The target was a bacterial protein of the RidA family. The site lay in its loops, mainly a stretch of aromatic, aliphatic and small residues, with a second loop alongside. The binder was a nanobody, numbered sequentially here rather than by an antibody scheme. Every structure and outcome below was a computed prediction, untested at the bench.

Target sequence: MTHFERIDPEGDFPYLMGAYSHGVKVPLPGADLIFLTGQKAVDSAGHVIAPGDPEKQTEYVFENTRKLLEAAGATMEHVVKAQIYVLNMQDFPIISKVRNRYFENVRPASVMVQVGALAKPGCVVEVAVTAVVPHR

Starting nanobody, the first lead: QVQLQESGGGLVQAGGSLRLSCAASGNTSSVPVMGWYRQAPGKEREFVAAIATDRPPKYADSVKGRFTISRDNAKNTVYLQMNSLKPEDTAVYYCASNDNFYWGQGTQVTVSS

Modelled complex:
């Protein structure tokens, strides 16, 4: 008996080289609560996508987020919280433009903060989302 | 606090086989995943294979069916059996662990035609 299920997507996702999952799904009365692991612009071969480019990296990150949500039985419309970590707040207009495109009809709770470093050199943005999927 | 040491590289003719080893030492109680990456001249380093204690192994498409990764948990050692080698497998092969925080120094594999 476990209180959550690991999200283990099929397809072209990186093999996680640590003790964590792509996300977890917590079944609750009436809904499933989904926590996704923070997404960085890194492909399944381990390459950083568009190093140092906030626009392309943010697009990659949100597209991966969308794909992971679908693998978990959710959509972007189920997102209720987004935590956005950036290396340079000067990138805010570019990163927020891409974020707004993906969330225009959803409008989740959001935080964006500048951090001292991200774990993968060459990445300039990381996004972790929380979603809620009502049961039918 | 984890050291990784690769061995087993060398020169081999196309169609041949090599077996790489990577031994982890130091604080090995916290090495749940180990894997192999490679870097060919003029190219970016790329994923080859990885194995965890709680998941099936995964392989890059380019090596599936030819390479086999295995792990001896008692020795904290991962092995890469490389069969049917091709010249495009020529690269420095690196061992990685702990969310790619630790890397070995690499071992050269050269496949001649």
């Amino acid at each position: 008996m476990t209180h959550f299920e690991r999200i283990d997507p099929e397809g072209d996702f990186p093999y996680l080289m640590g003790a964590y999952s792509h996300g977890v799904k917590v079944p609750l009365p009436g809904a499933d609560l989904i926590f996704l692991t923070g997404q960085k612009a890194v492909d399944s071969a381990g390459h950083v996508i568009a190093p140092g480019d906030p626009e392309k990296q943010t697009e990659y990150v949100f597209e991966n987020t969308r794909k992971l949500l679908e693998a978990a039985g959710a959509t972007m419309e189920h997102v209720v919280k987004a935590q956005i970590y950036v290396l340079n707040m000067q990138d805010f207009p570019i990163i927020s433009k891409v974020r707004n495109r993906y969330f225009e009809n959803v409008r989740p709770a959001s935080v964006m903060v500048q951090v001292g470093a991200l774990a993968k050199p060459g990445c300039v943005v990381e996004v972790a989302v929380t979603a809620v999927v009502p049961h039918r | 606090q984890v050291q990784l040491q690769e061995s087993g590289g060398g020169l081999v003719q196309a169609g041949g086989s090599l077996r790489l080893s990577c031994a982890a030492s130091g604080n090995t109680s916290s090495v749940p995943v180990m894997g192999w990456y490679r870097q060919a001249p003029g190219k970016e380093r790329e994923f080859v294979a990885a194995i965890a204690t709680d998941r099936p192994p995964k392989y890059a498409d380019s090596v599936k069916g030819r390479f086999t990764i295995s792990r001896d948990n008692a020795k904290n050692t991962v092995y890469l059996q490389m069969n049917s080698l091709k010249p495009e497998d020529t690269a420095v092969y690196y061992c990685a662990s702990n969310d790619n925080f630790y890397w070995g120094q690499g071992t050269q594999v050269t496949v001649s035609s």

## Trial 1

The changes were G35T, I51V and R55W. In the binder, G35 (CDR1) grazed target M17 and I51 (CDR2) grazed target Y15. R55 (CDR2) lay against Y15 and hydrogen-bonded to the target backbone at L16 and G18.

The variant's predicted affinity came out behind the current lead's, and it could not be placed reliably. Tryptophan cannot reproduce arginine's spread of hydrogen-bond donors, a plausible cause, though not an isolated one.

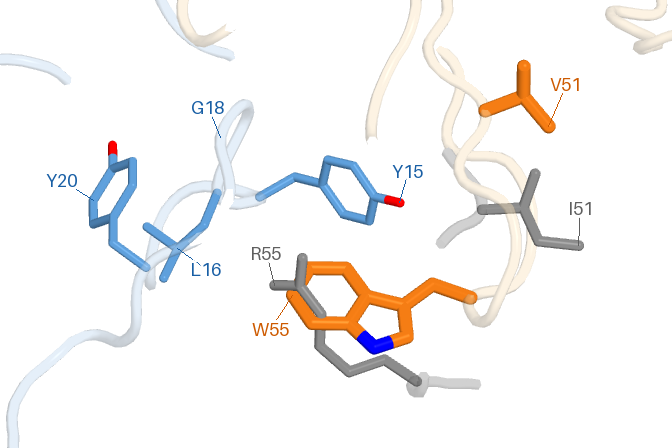
R55W and I51V near target Y15, L16, G18 and Y20, with old side chains gray, new ones orange and target residues blue. In every panel, a dashed line is a polar contact in that particular model; the description keeps to bonds found in a majority of the models.

## Trial 2

P32R replaced a CDR1 proline that rested on target A19.

The binder ended up binding better in the prediction, and P32R was carried forward. R32 made no lasting target contact. Binder D99 gained packing against M17 and G18, while binder A52 and P56 lost backbone hydrogen bonds to Y15. The benefit was probably indirect, perhaps from freeing the loop of proline's constraint.

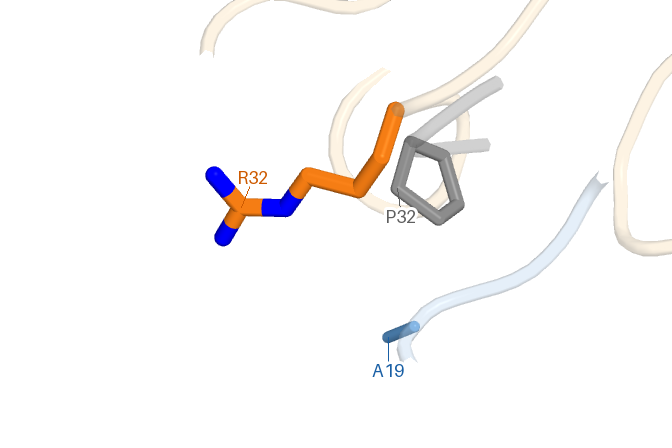
P32R beside target A19.

## Trial 3

I51L and K58P both fell in CDR2. I51 only brushed target Y15, whereas K58 lay along it and hydrogen-bonded to the backbone of target F13.

We'd expect this variant to bind far more weakly than the current lead. No dependable pose emerged. Proline lacks lysine's reach and amino group, and may also have distorted the strand.

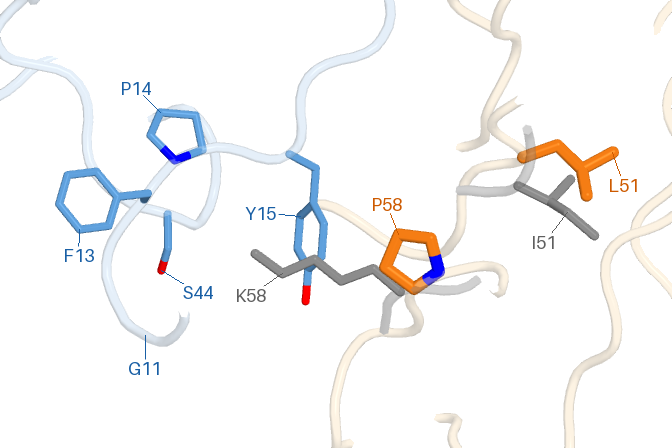
K58P and I51L with target G11, F13, P14, Y15 and S44.

## Trial 4

G35A added a methyl where the binder skimmed target M17. R55I replaced the arginine bonded to the target backbone at L16 and G18.

Binding was assessed as far weaker than the current lead's, and the model gave no trustworthy placement. Isoleucine's side chain cannot hydrogen-bond, although crowding at position 35, also enlarged in trial 1, could explain the result too.

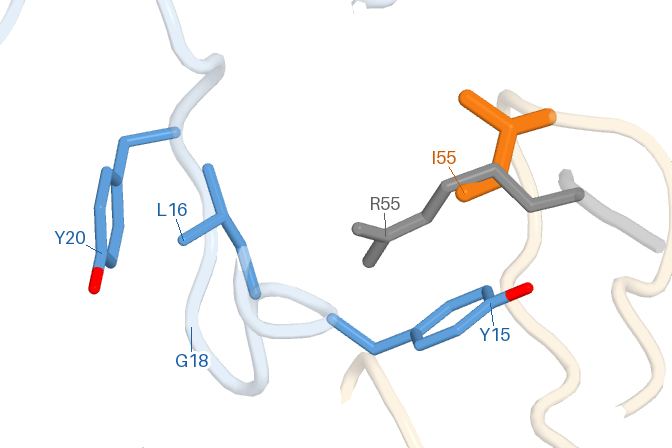
R55I with target Y15, L16, G18 and Y20.

## Trial 5

This trial combined A50L, I51E and A96Y. Binder A50 sat against target Y15, I51 was at that residue's fringe, and A96 (CDR3) lightly touched target M17.

Predicted affinity fell far behind the current lead's, with the binding mode unresolved. Larger side chains may have crowded Y15 and M17, and glutamate put a charge at a normally buried position.

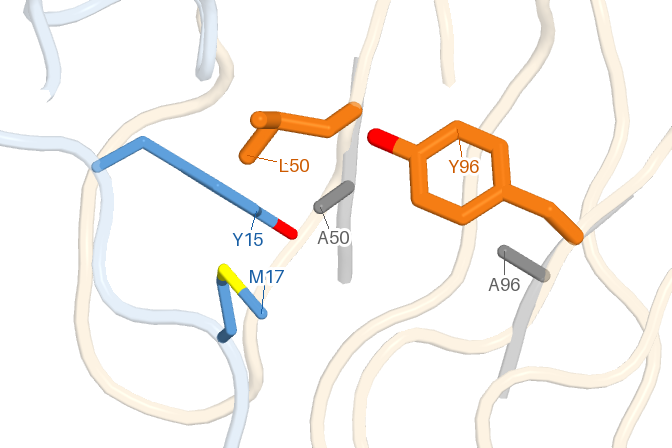
A50L and A96Y near target Y15 and M17.

## Trial 6

A50I and I51F changed the alanine against target Y15 and its marginally contacting neighbor.

The binder ended up with much worse predicted binding and no credible pose. Both changes were hydrophobic, so I'd suspect their bulk: Y15 may have needed the room that alanine left.

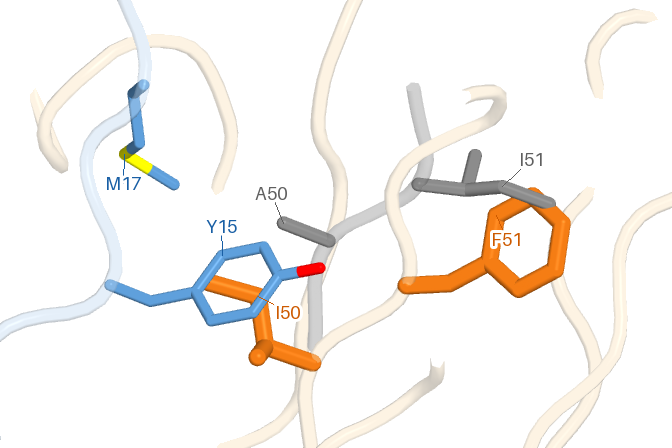
A50I and I51F near target Y15 and M17.

## Trial 7

The changes were V33Y in CDR1 and N100D in CDR3. V33 nestled against target Y15, M17 and G18, and N100 also met M17.

We'd expect far weaker binding than the current lead's here. The complex could not be modelled with confidence. Tyrosine may have been too large for that space, and a carboxylate is a poor partner for methionine.

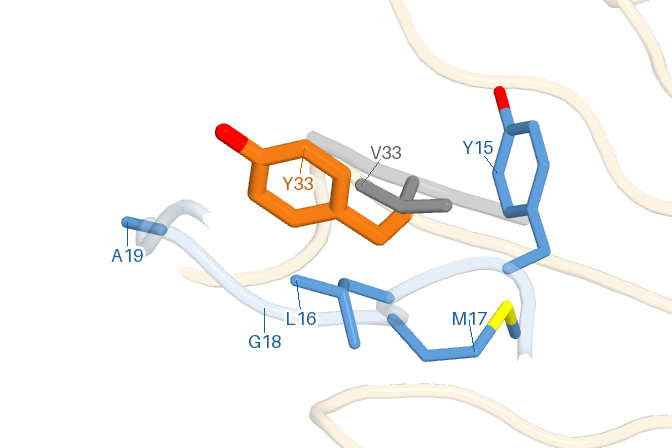
V33Y with target Y15, L16, M17, G18 and A19.

## Trial 8

I51V shortened a side chain that grazed target Y15. F101A removed a CDR3 ring with no persistent target contact.

Computed binding was stronger than the current lead's, and both changes were kept. V51 still grazed Y15, and A101 stayed out of the interface. Binder A52 and P56 regained their backbone hydrogen bonds to Y15, while V33's packing and R55's hydrogen bond at G18 disappeared. The loops may have resettled around Y15, but neither change could be credited alone.

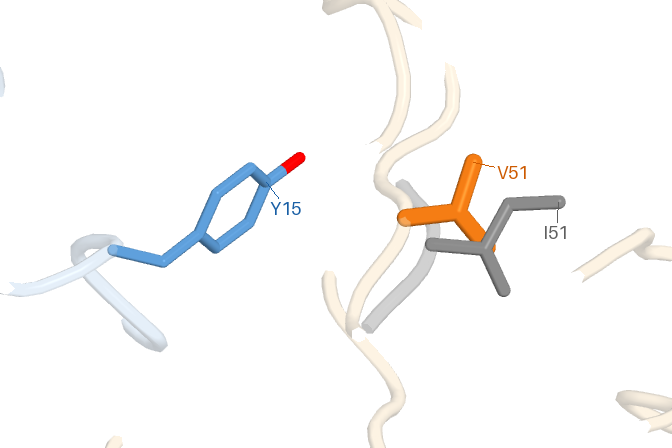
I51V beside target Y15.

## Trial 9

A52G and N100H came together. Binder A52 hydrogen-bonded through its backbone to target Y15, and N100 leaned on target M17.

Set against the current lead, predicted affinity came out far behind. G52 and H100 preserved those contacts, but binder D99 no longer packed against M17. That loss hardly explained so large a drop.

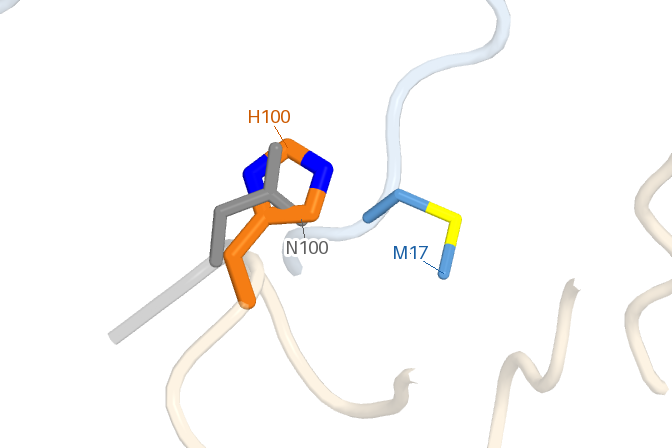
N100H beside target M17.

## Trial 10

A52G and N100H were tried again, at the same contacts with target Y15 and M17, now with V33A. Binder V33 touched both of those residues.

The binder ended up binding better than the current lead in the model, and all three changes were adopted. A33 touched only M17, G52 kept its bond, and H100 moved to target G46. Binder R32 now met G18 and A19, and framework Y37 met M17. Binder E44, R45 and F47 lost interactions with target H47 and A45.

Only V33A separated this variant from trial 9, so it made the difference in this background. The smaller side chain probably let the M17 loop seat differently.

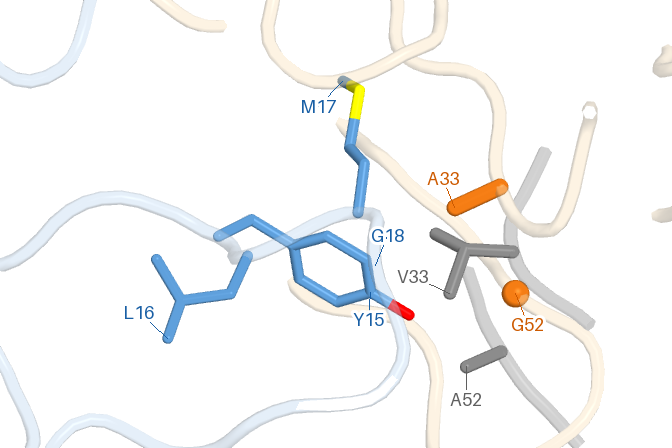
V33A and A52G with target Y15, L16, M17 and G18.

## Trial 11

R32W and R55F swapped binder arginines for aromatics. R32 lay against target G18 and A19. R55 covered Y15 and L16 and hydrogen-bonded to the backbone of Y20.

We'd expect binding far below the current lead's, and no reliable pose was found. As in trials 1 and 4, losing R55's donors was a reasonable suspect, though never tested alone.

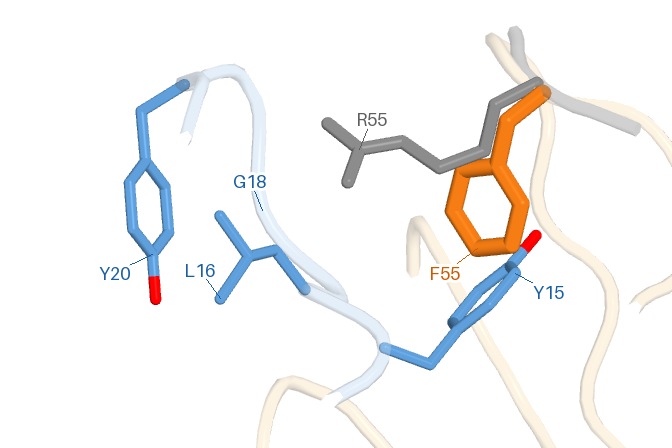
R55F overlaid on the earlier design's pose, with target Y15, L16, G18 and Y20.

## Trial 12

The changes were A50W, K58F and H100K. Binder A50 and K58 both contacted target Y15, K58 also bonded to the F13 backbone, and H100 rested on target G46.

Modelled binding was far weaker than the current lead's, with the placement uncertain. Tryptophan probably overfilled the space beside Y15, and phenylalanine could not supply lysine's hydrogen bond.

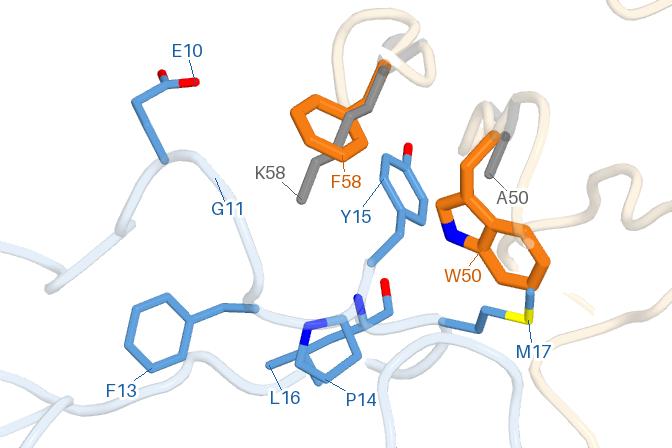
K58F and A50W overlaid on the earlier design's pose, with target E10, G11, F13, P14, Y15, L16 and M17.

## Trial 13

G52S added a hydroxyl-bearing side chain where the binder backbone bonded to target Y15. D99E lengthened a CDR3 aspartate that packed against target M17 and Y20, hydrogen-bonding to the M17 backbone and to Y20.

Predicted affinity came out far behind the current lead's. S52 kept the backbone bond and added packing and hydrogen bonding with Y15. E99 still touched M17 and bonded to Y20, but lost the Y20 packing and shifted its other bond to the G18 backbone. The longer acid may have fitted less well; serine's extra contacts did not ensure a gain.

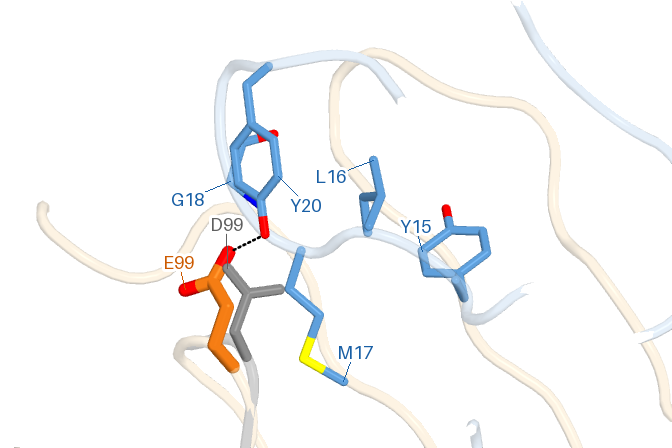
D99E with target Y15, L16, M17, G18 and Y20.

## Trial 14

M34I in CDR1 and P57T in CDR2 altered residues that only skimmed target M17 and Y15, respectively.

The binder ended up with better predicted binding, and both changes were retained. I34 had no consistent contact, and T57 remained marginal. Binder D54 gained packing against G18 and A19, while R32 left A19. Binder E44 also came near target D43, a like-charge pairing that would normally be unfavorable. A subtle reshaping of the loops seemed the likeliest source of the gain.

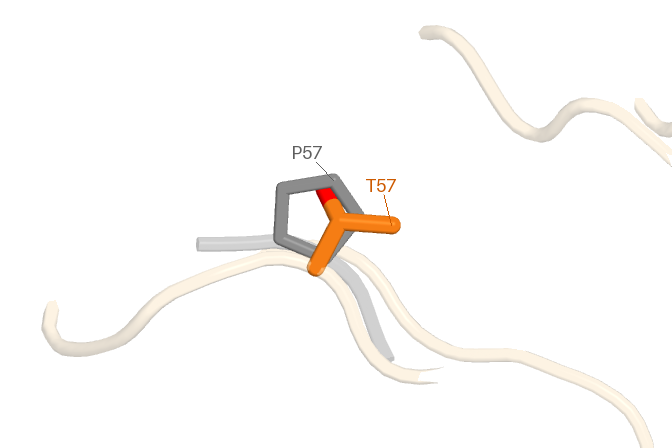
P57T, with no target residue close enough to be drawn.

## Trial 15

D54F and K58Y both changed CDR2. D54 sat against target G18 and A19, while K58 ran along Y15 and hydrogen-bonded to the backbone of G11 and F13.

We'd expect much weaker binding than the current lead's. The variant had no well-defined pose. Tyrosine probably could not mimic lysine's flexible reach to backbone carbonyls, and F54 may have crowded the loop.

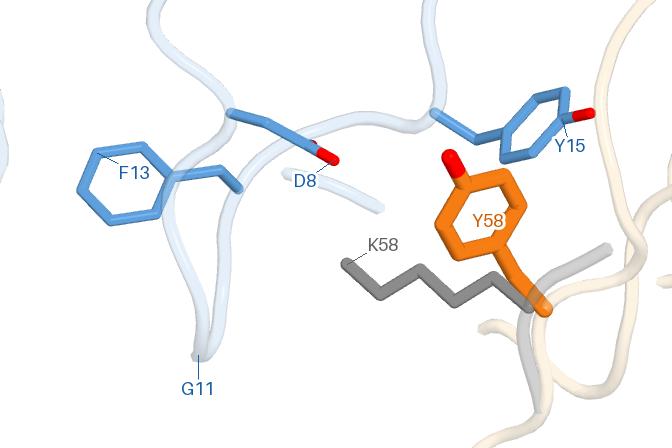
K58Y overlaid on the earlier design's pose, with target D8, G11, F13 and Y15.

## Trial 16

G52L changed the binder glycine whose backbone bonded to target Y15. N98E changed a CDR3 residue just touching target M17.

Binding was predicted to be far weaker than the current lead's, and no convincing complex resulted. Leucine may have obstructed the close approach to Y15, or the new charge may have suited M17 poorly.

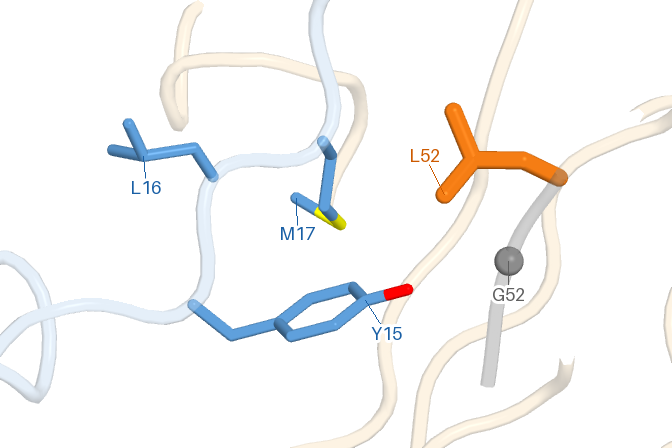
G52L with target Y15, L16 and M17.

## What the target wanted

The best design came from trial 14 and carried P32R, V33A, M34I, I51V, A52G, P57T, N100H and F101A. Its predicted binding was far better than the start's, with a confidently modelled interface.

Final sequence: QVQLQESGGGLVQAGGSLRLSCAASGNTSSVRAIGWYRQAPGKEREFVAAVGTDRPTKYADSVKGRFTISRDNAKNTVYLQMNSLKPEDTAVYYCASNDHAYWGQGTQVTVSS

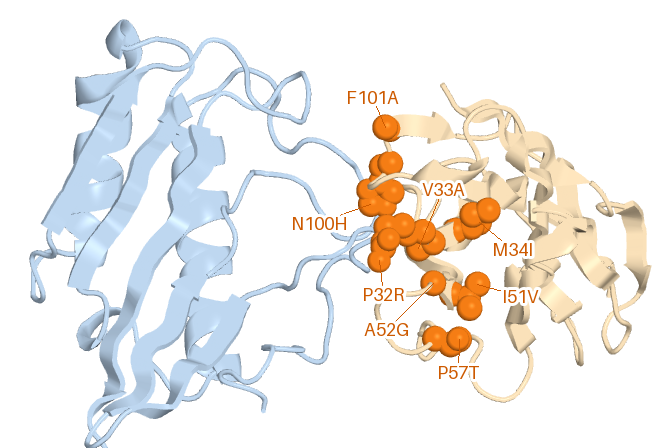
The whole final complex, with the target pale blue, the binder pale orange and side chains differing from the start as orange spheres.

The predictions favored making room for target Y15 and M17 while hydrogen-bonding to the backbone around them. That meant small binder residues at 33, 50 and 52, with the backbone of 52, 55 and 56 bonding to Y15. Long, basic R55 and K58 lay along Y15 and reached the target backbone, and short, acidic D99 engaged M17 and Y20. Binder R32 and D54 covered G18, with D54 also on A19, while Y37, R45 and H100 met the A45 to H47 loop.

The predictions disfavored variants with added bulk at binder positions 33, 35, 50 or 52, and those replacing R55, K58 or D99. Those changes always came with others, so individual blame remained an inference. The predicted gains came from trimming side chains and altering peripheral loop positions, and combinations mattered: A52G with N100H was favored only once V33A joined them.